Client: The target is transcription elongation factor GreA from Mycoplasmatota: MKNIVDDKILLTQQKLEEIEKELEHLINVERVNVIQEIKDARSQGDLSENAEYDVAREKQGIIESRIRELETIISKAKIIKADLGSSRVSIGSKVSLENVESGEIQTFQIVSSIDADPFKSKISNFSPIAQALLGQHQGDEVEVDVNEKYSVRILEVINE

The starting nanobody, numbered sequentially along its chain, is: DVQLVESGGGLVQAGGSLRLSCAASGFTFSDYDMYWGRQAPGKGREWVSGISYSDSITYYADSVKGRFTISRDNAKNTLYLQMNNLKPEDTALYYCARQPPGFINKFYWGQGTQVTVSS

Computed backbone of the complex, before any changes:
């Protein structure tokens, strides 16, 4: 089974616009500023012992790496339409679940793989729980297909 | 009692490699998805990588993709993180995590192992 990597990166129109704005800022502001910082540091003499130069070069590397990353995301982007006002679970949905056996209620958001952060309740669309929920509706009872299977009931779906 | 004990951290030069281990006990290791996280000084916890219970699905944060490899040995109840091409920004306390049964956004954490990457 392959890792979560494919030729296209799924984004909402809003997310694409955010990425484009970040890219514009990096190119027009941060890149320009760090080039000036490097220039200023070089004017202070010996580069091999120049802490300001070393810091500025490290900063430049970070900025250029982020620029390449964002350009790649934009080049591979496929725009998906948010299912606004629906009770159907889709990428972008905030979902509240009740574990059927325990009664515990959990809330999280299903997101594209590039936005995933399980520790902040942003669950990749490729995860087993997301795969069980995608396409289901508020009120549905769904079994999560893992080794120790469990059932959840979808209490609320927020598509904004 | 559930225990997660990390090891294999240390001091390494930029560009170097380390392999972290997480020894698990007190639960049926092969039934659980497992995760690595890290916390740099003064920063919040950051997700690093995850692996499904069957080891068929692996995932990585963008910041480590292509450099880190998660794996597990269910016969030894051990989770691994192979870290290659280490950078100073990888400096952090690294810990493994398991979800409680039936919870998808809560985690049981180990105590961590320190990784320090010098330039």
């Amino acid at each position: 089974m392959k890792n979560i990597v494919d030729d296209k990166i799924l984004l909402t129109q809003q997310k694409l616009e955010e990425i484009e704005k970040e890219l514009e800022h990096l190119i027009n502001v941060e890149r320009v500023n760090v080039i000036q910082e490097i220039k200023d540091a070089r004017s202070q003499g010996d580069l091999s012992e120049n802490a300001e130069y070393d810091v500025a070069r490290e900063k430049q590397g970070i900025i250029e790496s982020r620029i390449r990353e964002l350009e790649t995301i934009i080049s591979k982007a496929k725009i998906i339409k948010a299912d606004l006002g629906s009770s159907r679970v889709s990428i972008g949905s905030k979902v509240s679940l009740e574990n059927v056996e325990s009664g515990e209620i959990q809330t999280f958001q299903i997101v594209s793989s590039i936005d995933a952060d399980p520790f902040k309740s942003k669950i990749s669309n490729f995860s087993p729980i997301a795969q069980a929920l995608l396409g289901q509706h508020q009120g549905d009872e769904v079994e999560v297909d893992v080794n120790e299977k469990y059932s959840v009931r979808i209490l609320e779906v927020i598509n904004e | 009692d559930v225990q997660l004990v990390e090891s294999g951290g240390g001091l390494v030069q930029a560009g170097g490699s380390l392999r972290l281990s997480c020894a698990a006990s007190g639960f049926t290791f092969s039934d659980y998805d497992m995760y690595w996280g890290r916390q740099a000084p003064g920063k919040g916890r950051e997700w690093v990588s995850g692996i499904s219970y069957s080891d068929s699905i692996t995932y990585y944060a963008d910041s480590v993709k292509g450099r880190f490899t998660i794996s597990r040995d269910n016969a030894k109840n051990t989770l691994y993180l192979q870290m290659n091409n280490l950078k100073p920004e990888d400096t952090a306390l690294y810990y493994c995590a398991r979800q409680p049964p039936g919870f998808i956004n809560k985690f049981y954490w180990g105590q961590g192992t320190q990784v320090t990457v010098s330039s």

Consultant: Everything said here about structures and binding comes from computed predictions, not measurements.

Client: The first step swaps two residues in the binder's CDR3 loop, Phe103Tyr/Ile104Arg. Phe103 rests against target Glu104, while Ile104 touches target Phe108 and Ile129 and hydrogen-bonds through its backbone to target Gln106.

Consultant: This variant is predicted to bind more weakly, so the starting design remains the incumbent. No reliable binding pose emerges. A charged arginine probably suits that hydrophobic patch poorly, though the tyrosine could share the blame.

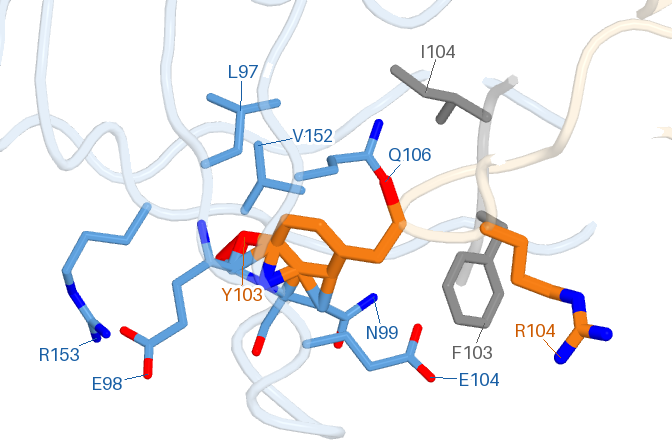
Phe103Tyr/Ile104Arg, with old side chains in gray, new ones in orange, and target residues, including Glu104 and Gln106, in blue. Throughout, dashed lines are the polar contacts of just the one model drawn; the text goes by what most predictions agree on, which may be fewer bonds.

Client: What about Tyr59Gln/Ile104Tyr? Tyr59, in CDR2, only grazes target Ser127, and Ile104 sits on that patch.

Consultant: The pair is expected to hurt, and the binder's placement becomes uncertain. Tyrosine may be too bulky for the space beside target Phe108 and Ile129.

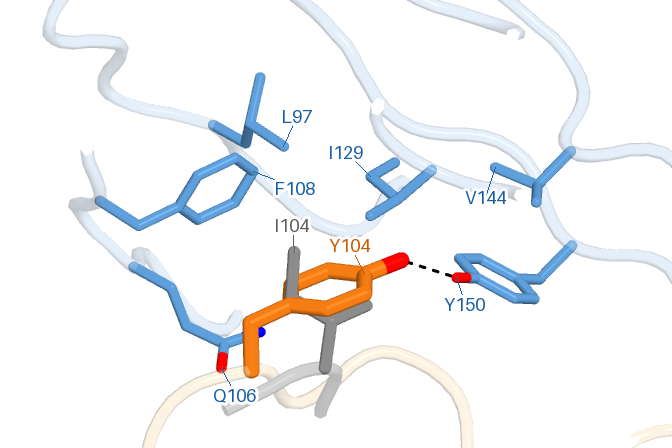
Ile104Tyr with target Gln106, Phe108 and Ile129.

Client: And Asp31Asn/Tyr53Met/Ile104Tyr? Besides Ile104, this replaces CDR1's Asp31, which hydrogen-bonds to target Asn147 near the like-charged Glu148, and CDR2's Tyr53, which brushes the same asparagine.

Consultant: Weaker binding is predicted, with no dependable pose. Removing a charge repulsion seems reasonable, but tyrosine at binder position 104 may outweigh any benefit.

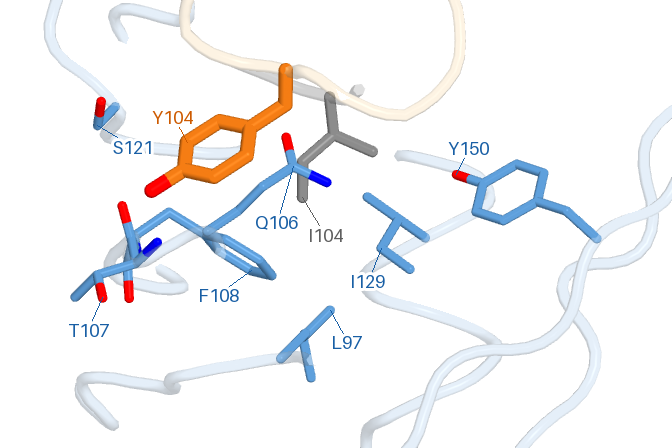
Ile104Tyr overlaid on the incumbent's pose, with target Phe108 and Ile129.

Client: Next is Asp31Leu/Asp33Glu/Ile57Asp. Asp31 bonds to target Asn147, Asp33 in CDR1 skims target Pro128, and Ile57 in CDR2 has no stable partner.

Consultant: These swaps are expected to hurt. The new contacts are unresolved, but leucine's side chain cannot make the aspartate's hydrogen bond, which may be part of the cost.

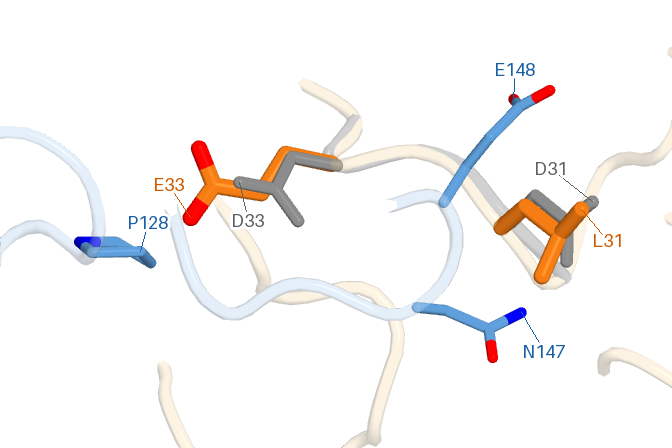
Asp31Leu/Asp33Glu overlaid on the incumbent's pose, with target Pro128, Asn147 and Glu148.

Client: How does Phe103Arg/Asn105Tyr fare? Phe103 lies against target Glu104, and Asn105, also in CDR3, hydrogen-bonds to the target's Ser121 and Thr107 backbone.

Consultant: It is predicted to bind more weakly and cannot be placed with confidence. Arginine might pair with a glutamate in principle, but a large tyrosine probably cannot reproduce asparagine's close fit.

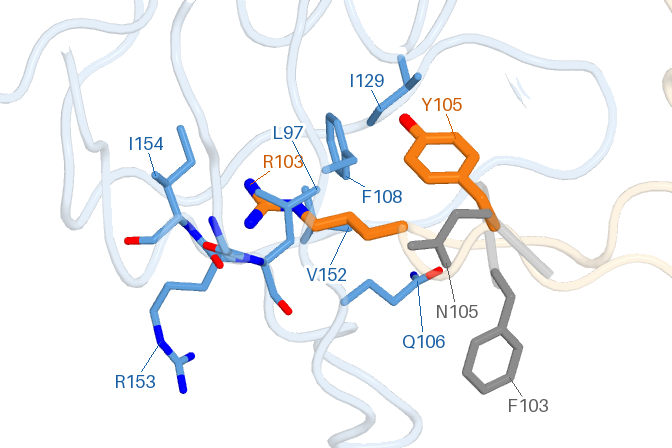
Phe103Arg/Asn105Tyr overlaid on the incumbent's pose, with target Gln106, Phe108 and Arg153.

Client: Consider Tyr53Arg/Gly102Asn/Phe107Leu. Tyr53 grazes target Asn147. In CDR3, Gly102's backbone bonds to target Gln106, and Phe107 presses against target Pro118 and Phe119.

Consultant: The prediction is weaker binding, without a trustworthy pose. Losing glycine may restrict the loop's shape, and leucine lacks a flat face for the two target rings. Neither effect is isolated here.

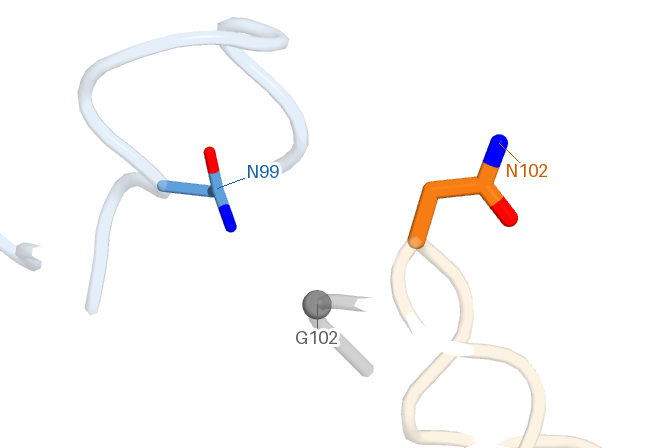
Gly102Asn overlaid on the incumbent's pose, with target Asn99.

Client: What of Ser30Tyr/Asn105Thr? Ser30, in CDR1, hardly reaches target Asn147, while Asn105 bonds to target Thr107 and Ser121.

Consultant: Predicted binding is essentially unchanged, and the incumbent stays. Tyr30 remains marginal. Thr105 gives up both bonds, but gains a backbone hydrogen bond to target Gln106 and contact with target Phe108, which may be an even trade.

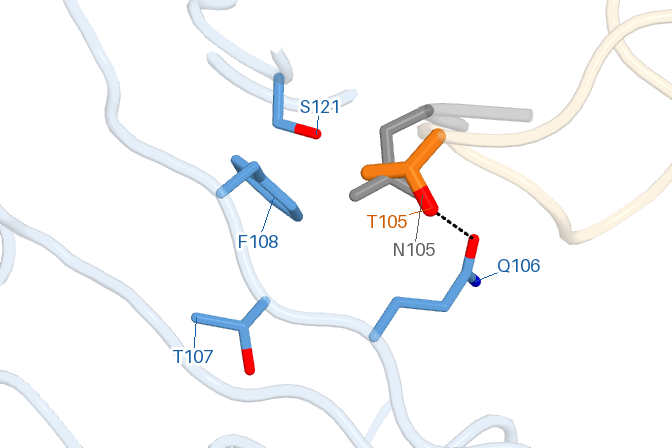
Asn105Thr with target Gln106, Thr107, Phe108 and Ser121.

Client: Then comes Tyr53Gln/Phe103Lys, replacing the rings that brush target Asn147 and lean on target Glu104, respectively.

Consultant: It is expected neither to help nor to hurt, so it is not carried forward. The pose is doubtful, however, and no contacts explain the tie.

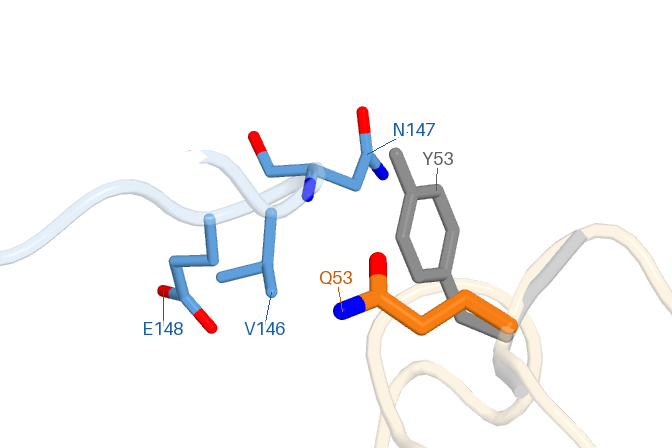
Tyr53Gln overlaid on the incumbent's pose, with target Val146, Asn147 and Glu148.

Client: And Ser56His/Phe107Met? Ser56, in CDR2, makes no lasting contact, and Phe107 meets target Pro118 and Phe119.

Consultant: This step is expected to hurt, and leaves the pose unsettled. Like leucine earlier, methionine is hydrophobic but not aromatic, hinting that this surface prefers a ring, although both came with other swaps.

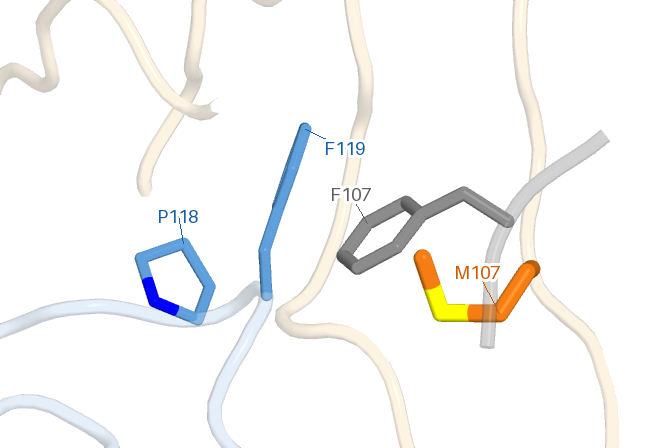
Phe107Met with target Pro118 and Phe119.

Client: What happens with Ile57Arg/Phe103Tyr/Asn105Asp? Ile57 has no steady partner, Phe103 touches target Glu104, and Asn105 bonds to target Thr107 and Ser121.

Consultant: The nanobody is predicted to bind more weakly, in no clear orientation. Aspartate has asparagine's shape but lacks its hydrogen-bond donor, which the target backbone may need.

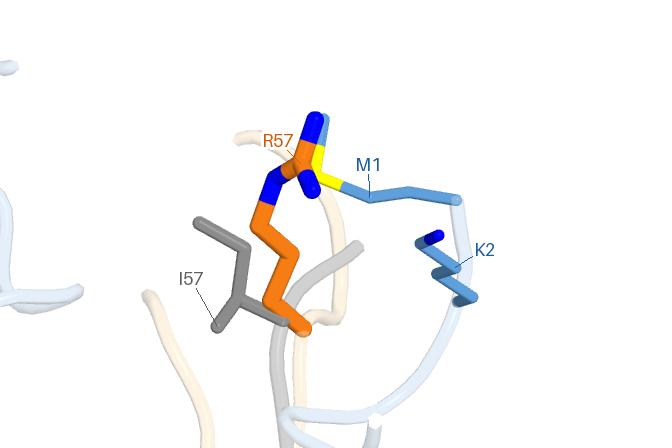
Ile57Arg overlaid on the incumbent's pose, with target Met1 and Lys2.

Client: Next is Ser52Phe/Ile104Val. Ser52, in CDR2, has no regular contact. Ile104 touches target Phe108 and Ile129, with its backbone bonded to target Gln106.

Consultant: This design is predicted to bind far more tightly and becomes the incumbent. Phe52 settles against target Phe126 and Ser127. Val104 keeps the isoleucine's contacts and adds target Ile123. Elsewhere, binder Tyr59 now meets target Ala116 and Pro118, while binder Tyr35 loses target Phe119 and binder Lys106 loses its salt bridge to target Glu104.

The new ring plausibly covers unused surface, and the smaller valine may let CDR3 sit more snugly. The swaps arrive together, so neither can take the credit alone.

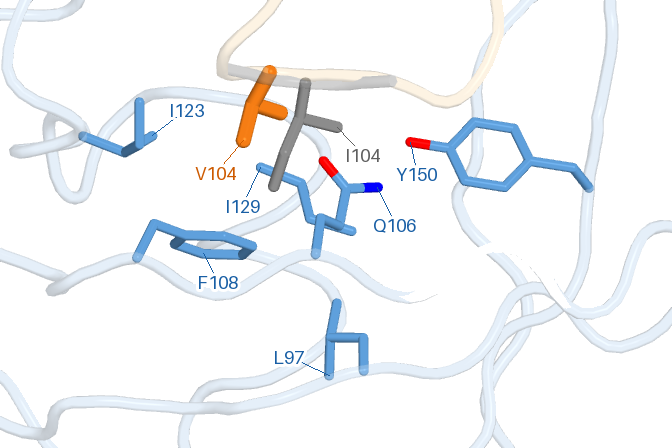
Ile104Val with target Gln106, Phe108, Ile123 and Ile129.

Client: On that incumbent, what does Asp31Ser/Asn105Phe do? Asp31 still bonds to target Asn147. Asn105 bonds to the target's Thr107 backbone and now rests against its Ser121.

Consultant: It is expected to hurt badly, and no credible pose remains. Phenylalanine probably crowds a small polar site, while serine may fall short of target Asn147.

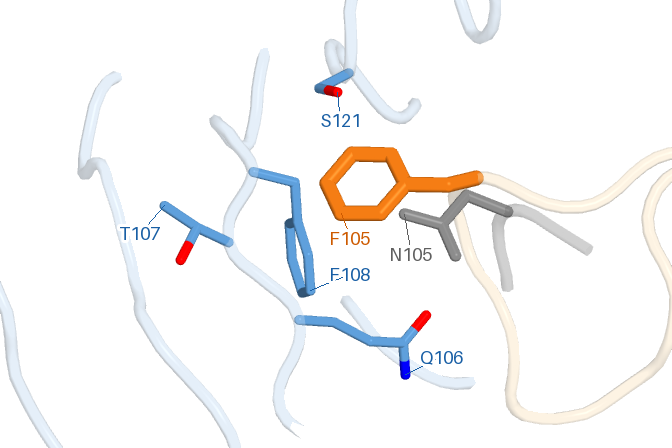
Asn105Phe with target Gln106, Thr107, Phe108 and Ser121.

Client: How about Phe103Asn/Asn105Asp/Phe107Trp? Phe103 contacts target Glu104, Asn105 target Thr107 and Ser121, and Phe107 target Pro118 and Phe119.

Consultant: Much weaker binding is predicted, with the contacts undetermined. Aspartate again removes a donor and adds charge, and tryptophan, though aromatic, may be too large.

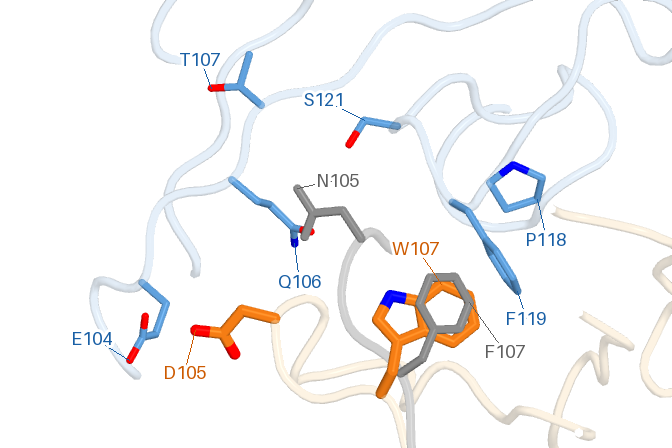
Asn105Asp/Phe107Trp overlaid on the incumbent's pose, with target Thr107, Pro118, Phe119 and Ser121.

Client: And Tyr32Glu/Val104Leu? Tyr32, in CDR1, hydrogen-bonds to target Glu148, and Val104 nestles among target Phe108, Ile123 and Ile129.

Consultant: The variant is predicted to bind far more weakly. The pose shifts, Glu32 has no stable contact, and Leu104 loses target Ile123 while keeping its other partners. Binder Asn105 gains a backbone bond to target Gln106, but binder Asp31 no longer packs against target Asn147. Target Glu148 probably repels the new glutamate, and leucine may fit less well than the shorter valine.

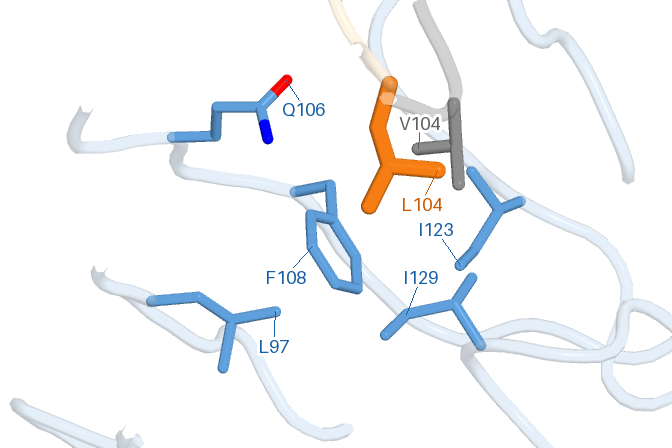
Val104Leu with target Phe108, Ile123 and Ile129.

Client: What about Tyr53Leu/Asn105Gln? Tyr53 now skims target Pro128 and Asp145, and Asn105 holds the target's Thr107 backbone beside its Ser121.

Consultant: These swaps are expected to hurt greatly, and the binding arrangement is unclear. Glutamine keeps the amide but adds a carbon, so reach may matter as much as chemistry, though the leucine could contribute.

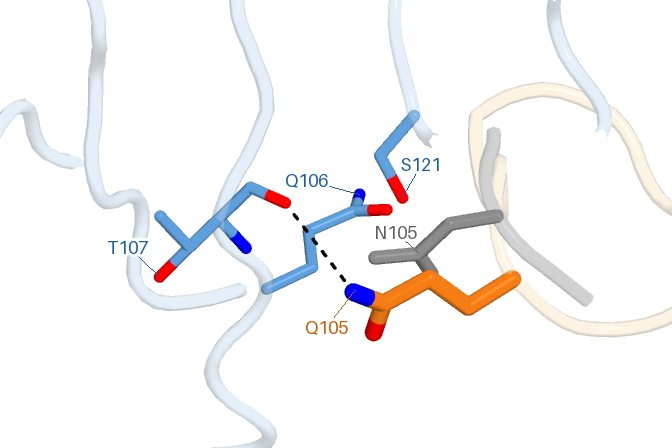
Asn105Gln with target Gln106, Thr107 and Ser121.

Client: Consider Tyr53Gly/Pro101His/Phe103Met. Tyr53 lightly touches target Pro128 and Asp145, Pro101 in CDR3 just reaches target Glu148, and Phe103 leans on target Glu104.

Consultant: This one is predicted to bind more tightly and takes over as incumbent. Gly53 has no steady contact. His101 hydrogen-bonds to the backbone of target Glu148 and lies against both that residue and target Tyr150. Met103 rests on target Gln106, as binder Asn105 now does, and binder Tyr35 regains target Phe119. Histidine's polar ring may turn a marginal position into a useful one, but its share cannot be separated from the other swaps.

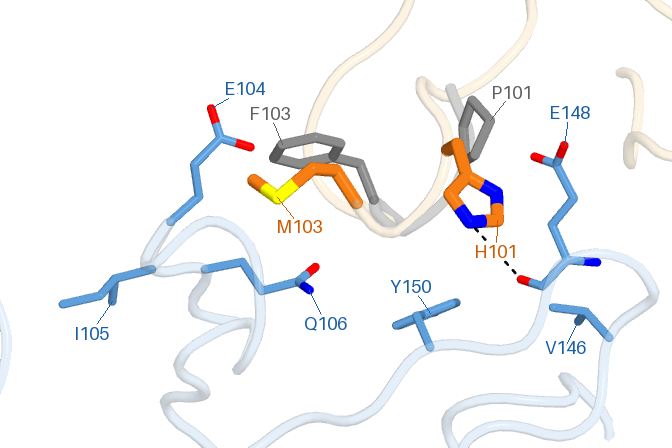
Pro101His/Phe103Met with target Glu104, Gln106, Glu148 and Tyr150.

Client: Which design is best overall?

Consultant: That incumbent, carrying Ser52Phe/Tyr53Gly/Pro101His/Phe103Met/Ile104Val. It is predicted to bind far more tightly than the start, with a confidently modelled interface. Its sequence is: DVQLVESGGGLVQAGGSLRLSCAASGFTFSDYDMYWGRQAPGKGREWVSGIFGSDSITYYADSVKGRFTISRDNAKNTLYLQMNNLKPEDTALYYCARQPHGMVNKFYWGQGTQVTVSS

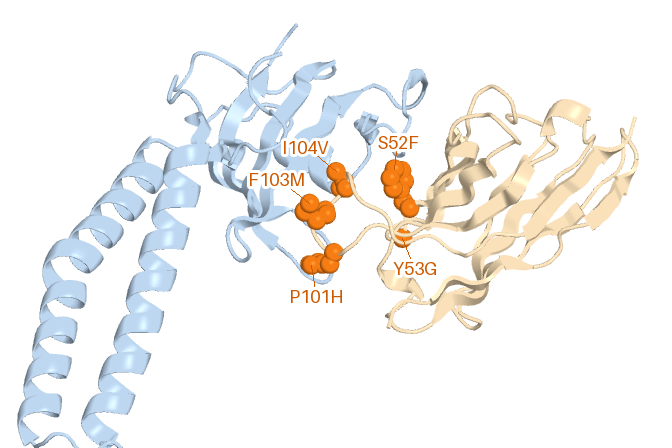
The final complex, with the target in pale blue, the binder in pale orange, and side chains that differ from the start as orange spheres.

Client: So what does this target want from a binder?

Consultant: The predictions favor a CDR3 whose backbone, at positions 102 and 104, bonds to the target strand at Gln106. Binder position 104 suits a compact hydrophobic residue, with valine reaching target Phe108, Ile123 and Ile129. At binder position 105, asparagine holds the target's Thr107 backbone, and threonine appears tolerated.

They also favor aromatic cover for the target loop from Ala116 to Phe119, supplied by binder Tyr35, Tyr59 and Phe107 and framework residues Trp47 and Trp109. Binder Phe52 adds a ring against target Phe126. Polar contacts come from binder Asp31 at target Asn147 and binder His101 at target Glu148. The favored combination has a flexible methionine at binder position 103 and does without a side chain at 53.

As for what to avoid, the evidence comes from combined swaps, but the predictions argue against bulky or charged residues at binder position 104, larger or acidic ones at 105, replacing binder Phe107, and adding negative charge opposite target Glu148.